Interviewer: A phenylalanine stands out on the surface of this target, a RimK-type ATP-grasp domain protein from Pseudomonadota, and a 68-residue minibinder is modelled against it.

The target's sequence is: MKNYVLILSSMYDFSTDLVVQRLENNGDNFIRLNKEQLSDYEIFLDPINTILRVKGEYVDVETSNVKSVWFRQPVFLRNTPGRSIDINEQLSLSQWNAFLRGLMVFDKAYWMNWPQATYAAESKPYQLMIAKKIGFSVPQTIISNSLGFEKLPSTKFIIKSMDTVLLKENDDCYFTYTSKANPADFTLDKTKQAPITFQEYIEDKLDIRVTIVGSKVYAVAIKSNGNAISDDWRTLKKEDLEYIDIELPVRIKKLCIEYVKLLGLNYGAIDFIKTKDEYIFIEINPTGEWGWLSNDKREIDYDIAKKLSEAN

The starting binder is: DDDDDDEEDEEEILEELRIKLEKYEEYGVKDPERIIKLAKSVAKNLSKYSPKAIDRALEEFVEEVKER

How do they meet?

Designer: That residue, the target's Phe14, touches Tyr24 and Tyr27 of the binder's first helix and Val29 just beyond. The binder's second helix crosses the target's Asp17, Gln21 and Glu24, and the following loop reaches the target's Asp40, Tyr41 and Tyr58. All the structures and binding effects here, however believable, are computed rather than measured.

Interviewer: Each variant is compared with the working design, the best so far. What does changing the binder's glutamate 26 to glutamine do?

Designer: Computed binding stays about level. Either side chain, on the first helix, only grazes the target's Glu239, so removing the negative charge probably relieves little repulsion.

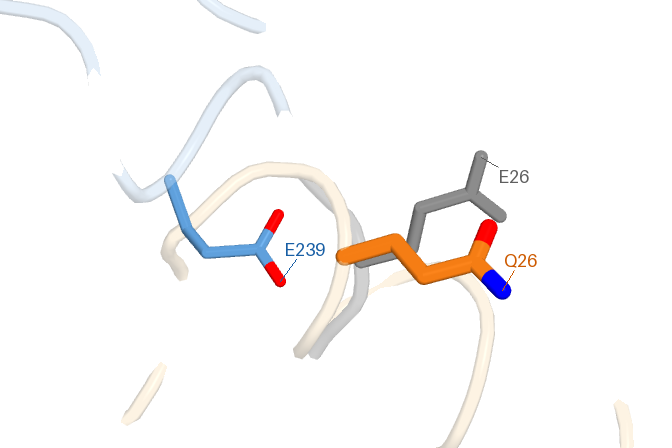
Glutamate 26 to glutamine near the target's Glu239, with the old side chain gray, the new one orange and target residues blue. Dashes in these pictures mark polar contacts in a single prediction; the text follows the consensus of the predictions, so the two can differ.

Interviewer: And serine 50 to tyrosine?

Designer: That takes computed binding down. Both residues rest against the target's Tyr58, so the contacts don't explain the drop. A large ring may be awkward to accommodate in this loop.

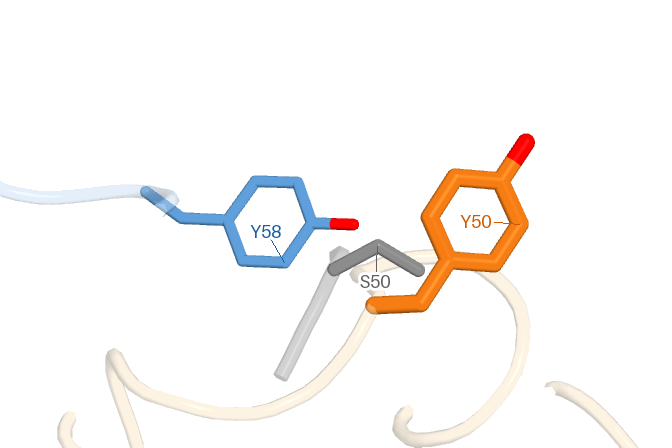
Serine 50 to tyrosine beside the target's Tyr58.

Interviewer: What about glutamate 26 to histidine, tyrosine 27 to histidine, tyrosine 49 to valine and proline 51 to tryptophan together?

Designer: Computed binding goes down sharply, and the binder can't be placed reliably. Its Tyr27 had lain against the target's Phe14, Lys238 and Trp292, and Pro51, starting the third helix, against the target's Tyr58. The other replaced residues were peripheral. No single substitution can be blamed.

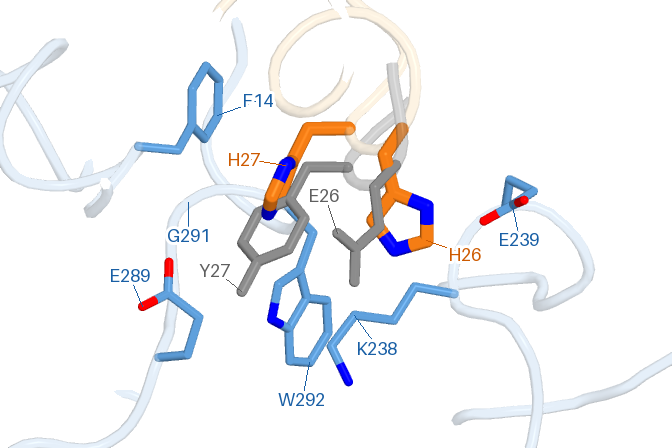
Tyrosine 27 to histidine and glutamate 26 to histidine near the target's Phe14, Lys238, Glu239 and Trp292.

Interviewer: How does tyrosine 27 to histidine fare alone?

Designer: Computed binding hardly moves. The smaller ring gives up the target's Lys238 but still meets Phe14 and Trp292, which suggests that the lysine contact is dispensable. This substitution by itself doesn't account for the previous drop.

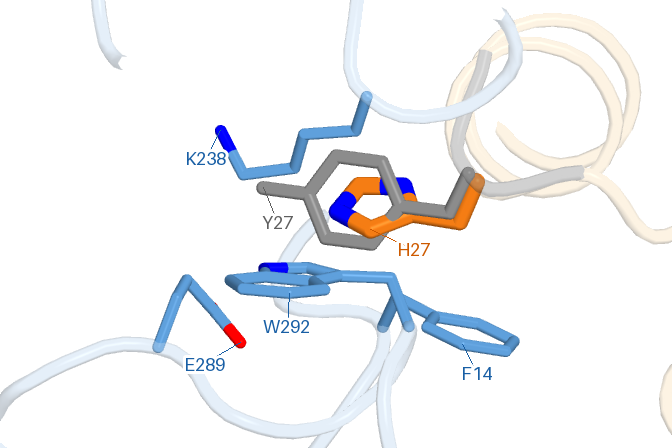
Tyrosine 27 to histidine among the target's Phe14, Lys238 and Trp292.

Interviewer: And tyrosine 49 to phenylalanine?

Designer: There is no real change in computed binding. This loop residue just brushes the target's Tyr58 with or without its hydroxyl, so that group seems to do little at the interface.

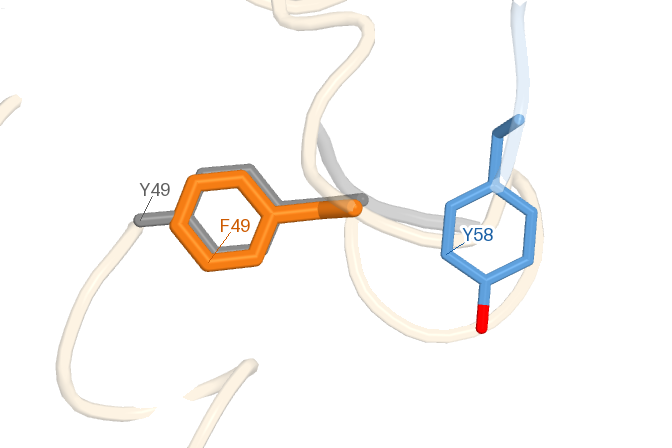
Tyrosine 49 to phenylalanine near the target's Tyr58.

Interviewer: Suppose we combine tyrosine 24 to isoleucine, glutamate 25 to glycine, asparagine 45 to phenylalanine and leucine 46 to isoleucine.

Designer: Computed binding goes far down, with no trustworthy pose. The binder's Tyr24 had covered the target's Phe14 and hydrogen-bonded to Asp17, while Asn45 on the second helix touched the target's Phe30. Isoleucine can't make that bond, and glycine tends to loosen a helix. Either might contribute, but the effects can't be separated.

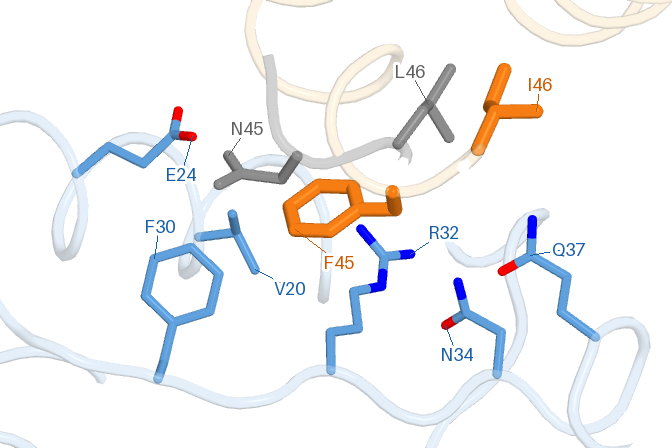
Asparagine 45 to phenylalanine and leucine 46 to isoleucine near the target's Glu24, Phe30 and Gln37.

Interviewer: What happens with lysine 23 to arginine, serine 41 to aspartate, tyrosine 49 to glutamate and serine 50 to tyrosine?

Designer: Down goes computed binding, by a wide margin, and the placement is uncertain. The binder's Ser41, on the second helix, had hydrogen-bonded to the target's Glu24, and aspartate there could set one negative charge against another. The variant also carries Tyr50, already unfavorable alone.

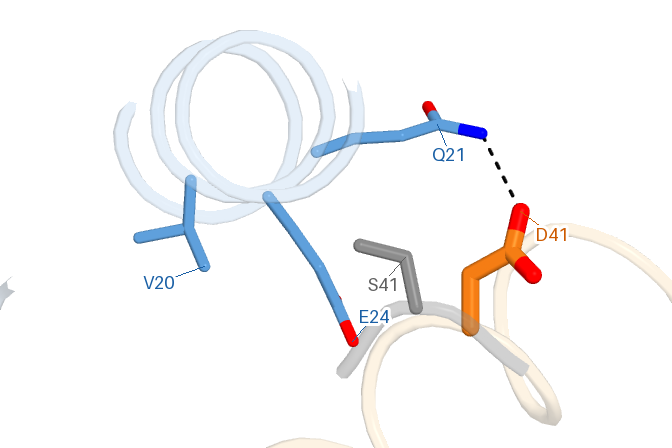
Serine 41 to aspartate near the target's Val20, Gln21 and Glu24.

Interviewer: And isoleucine 19 to serine, tyrosine 27 to leucine, serine 41 to aspartate and lysine 44 to glutamate?

Designer: Computed binding goes down steeply, again without a dependable pose. The binder's Lys44 had formed a salt bridge with the target's Glu24, and now both 41 and 44 are acidic, which plausibly causes repulsion. Shrinking the binder's Ile19 may also uncover the target's Tyr12. Neither idea is tested separately.

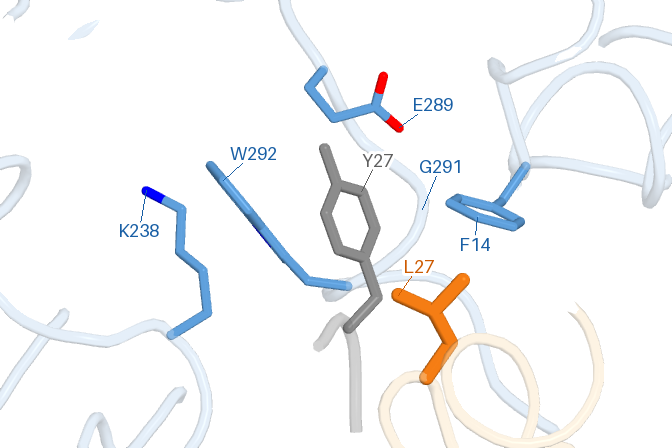
Tyrosine 27 to leucine near the target's Phe14, Lys238 and Trp292.

Interviewer: What does valine 42 to threonine do?

Designer: It leaves computed binding about where it was. Threonine has much the same shape and still sits against the target's Asp17. Nearby, the binder's Leu46 gains contacts, including a backbone hydrogen bond to the target's Tyr41, while the Lys44 salt bridge disappears. These changes may offset each other.

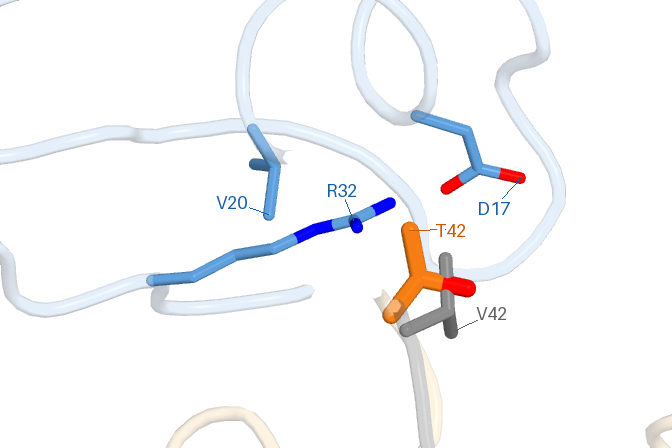
Valine 42 to threonine beside the target's Asp17, Val20 and Arg32.

Interviewer: And tyrosine 49 to tryptophan?

Designer: Computed binding is essentially unchanged. The larger ring reaches the target's Met11 instead of skimming Tyr58, but the new contact brings no evident benefit. The working design is still the starting sequence.

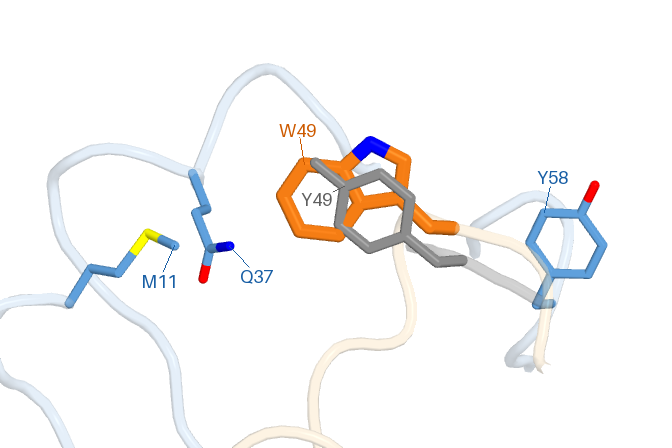
Tyrosine 49 to tryptophan near the target's Met11, Gln37 and Tyr58.

Interviewer: How about glutamate 16 to isoleucine?

Designer: Computed binding goes up. This first-helix position touches the target's Met11 before and after, and a hydrocarbon side chain probably suits the greasy methionine better than a carboxylate, which prefers to stay in water. The binder's Asn45 also gains a hydrogen bond to the target's Glu24. Ile16 enters the working design.

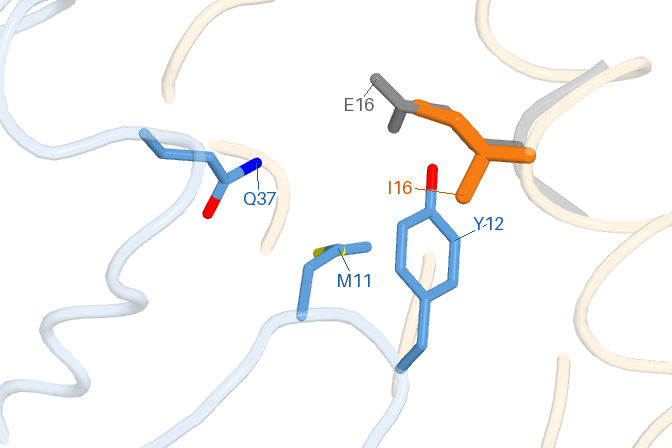
Glutamate 16 to isoleucine near the target's Met11, Tyr12 and Gln37.

Interviewer: And lysine 48 to leucine?

Designer: With that, computed binding goes up. In the working design this loop lysine lies against the target's Asp40, whereas leucine nestles against Gln37 and Tyr41 as well. The broader packing apparently outweighs losing a positive charge beside an acid, along with Asn45's new hydrogen bond. Leu48 is kept.

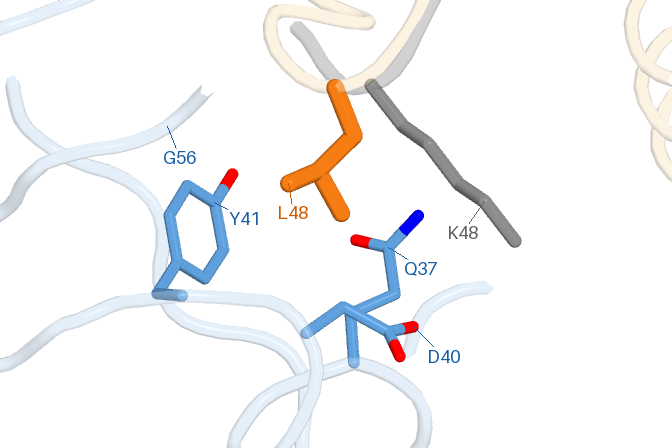
Lysine 48 to leucine among the target's Gln37, Asp40 and Tyr41.

Interviewer: What comes of lysine 37 to tyrosine?

Designer: Computed binding holds roughly steady. On the second helix, the lysine only grazes the target's Gln21, while tyrosine leans on it, bonds to it through the backbone and hydrogen-bonds to the target's Asn25. However, the binder's Ser41 trades its bond with Glu24 for one with Gln21, and Lys20 loses packing on the target's Met11. Added contacts needn't bring a net gain, and Lys37 stays.

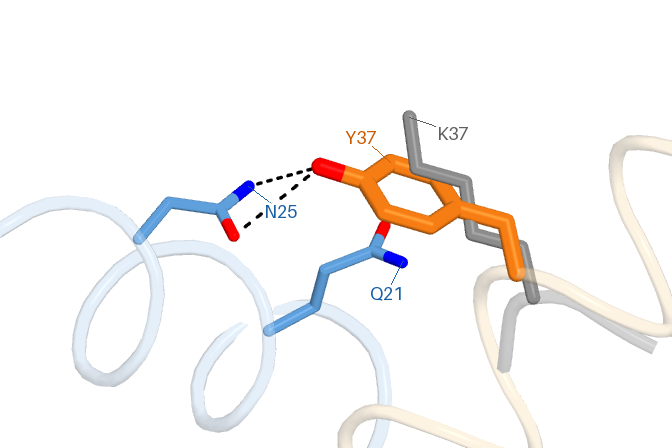
Lysine 37 to tyrosine beside the target's Gln21 and Asn25.

Interviewer: And tyrosine 24 to isoleucine on its own?

Designer: Computed binding goes down. Isoleucine still touches the target's Phe14, but the hydrogen bond to Asp17 is gone, and the binder's Val29 slips off Phe14. Tyrosine seems to suit this spot because it offers both a ring for the phenylalanine and a hydroxyl for the aspartate.

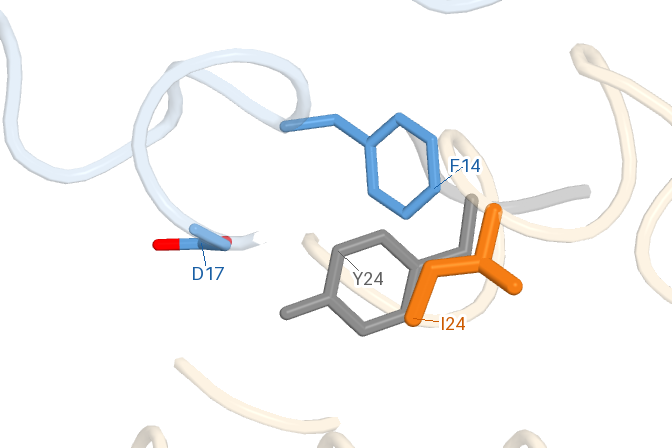
Tyrosine 24 to isoleucine beside the target's Phe14 and Asp17.

Interviewer: What about isoleucine 16 to threonine, tyrosine 24 to phenylalanine, valine 29 to glutamate and leucine 46 to isoleucine?

Designer: The combination sends computed binding down. The binder's Phe24 stays on the target's Phe14 but can't bond to Asp17, and Glu29 drops the contact valine made with Phe14. Positions 16 and 46 still meet the target's Met11, though threonine is more polar than isoleucine. This fits a role for the Tyr24 hydroxyl without isolating it.

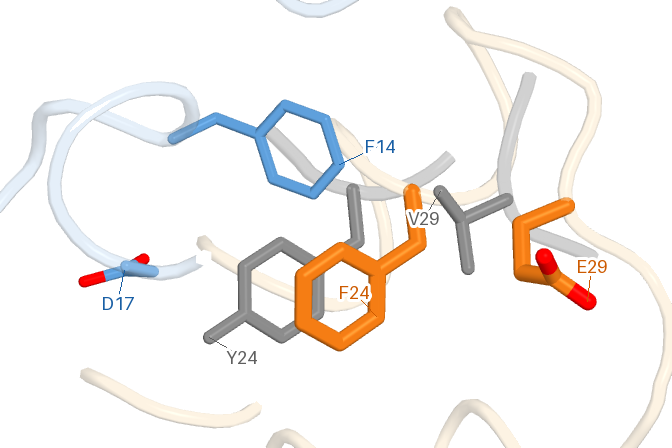
Tyrosine 24 to phenylalanine and valine 29 to glutamate near the target's Phe14 and Asp17.

Interviewer: And tyrosine 27 to asparagine, serine 41 to threonine, serine 47 to glycine and leucine 58 to methionine?

Designer: Computed binding goes up, and all four join the working design. Asn27 still touches the target's Phe14 and Trp292, as histidine did. Thr41 lies against the target's Gln21 and Glu24, hydrogen-bonding to the glutamine rather than the glutamate. Gly47 gives up serine's contacts with the target's Tyr41 and Val59 but keeps the backbone bond to Tyr58, and its flexibility may ease the loop. The binder's position 58, on the third helix, makes no lasting contact either way. The credit belongs to the group.

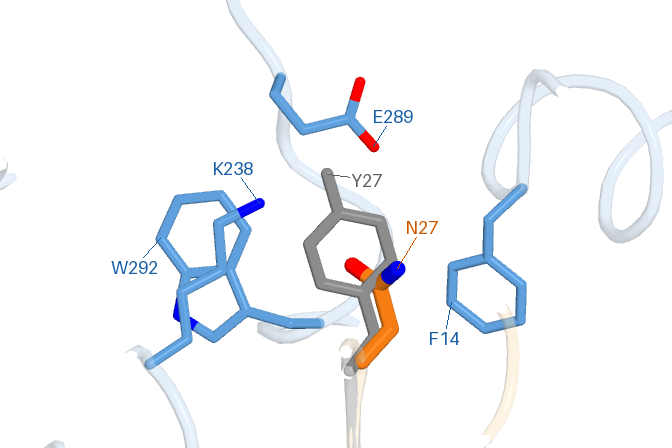
Tyrosine 27 to asparagine near the target's Phe14, Lys238 and Trp292.

Interviewer: What happens with glutamate 26 to lysine, leucine 38 to phenylalanine, tyrosine 49 to isoleucine and proline 51 to threonine?

Designer: Computed binding goes down. The binder's Lys26 meets the target's Glu239, and Phe38, on the second helix, adds Phe14 and Asp17 to leucine's partners, Leu18 and Gln21. But the binder shifts: positions 49 and 51 leave the target's Tyr58, Ile16 leaves Met11, Ile19 leaves Tyr12, and Tyr24 loses its bond to Asp17. The bulkier ring might be prying the helices out of position, though that is only an inference.

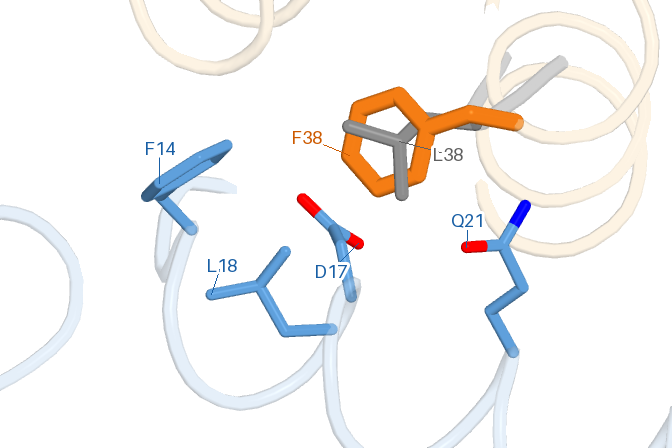
Leucine 38 to phenylalanine among the target's Phe14, Asp17, Leu18 and Gln21.

Interviewer: Which design comes out best overall?

Designer: The one carrying Ile16, Asn27, Thr41, Gly47, Leu48 and Met58. Its computed binding is far above the start's, and its interface is predicted with confidence.

Its sequence is: DDDDDDEEDEEEILEILRIKLEKYEENGVKDPERIIKLAKTVAKNLGLYSPKAIDRAMEEFVEEVKER

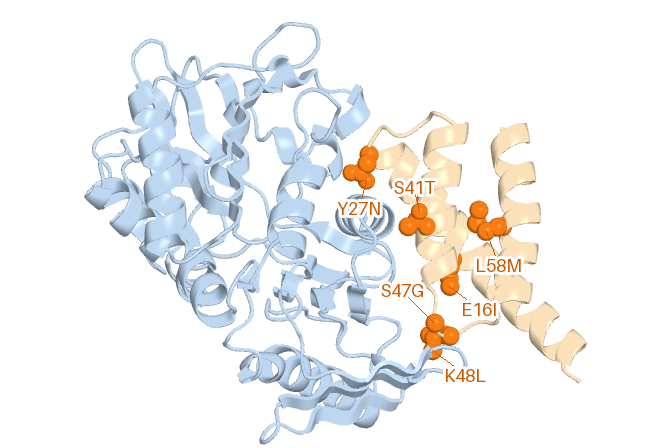
The whole final complex, with the target pale blue, the binder pale orange and side chains that differ from the start as orange spheres.

Interviewer: So what does this target want from a binder?

Designer: The predictions favor nonpolar side chains at binder positions 16 and 48, with isoleucine against the target's Met11 and leucine against Gln37, Asp40 and Tyr41. They also favor tyrosine at 24, covering Phe14 while bonding to Asp17. Each of these is supported by a single substitution.

With less direct support, the modelled interface rests on the binder's Ile19, Val29 and Leu38 for packing, Lys20 and Lys44 for pairing with the target's Asp17 and Glu24, a small hydroxyl-bearing residue at 41, and the backbone of 47 and Pro51 against the target's Tyr58. Position 27 tolerates smaller polar residues, and 49 accepts other aromatics.

The predictions argue against tyrosine at 50 and isoleucine at 24. More tentatively, since these changes come only in combinations, they discourage acids at 41 and 44 facing the target's Glu24, and extra bulk at 38.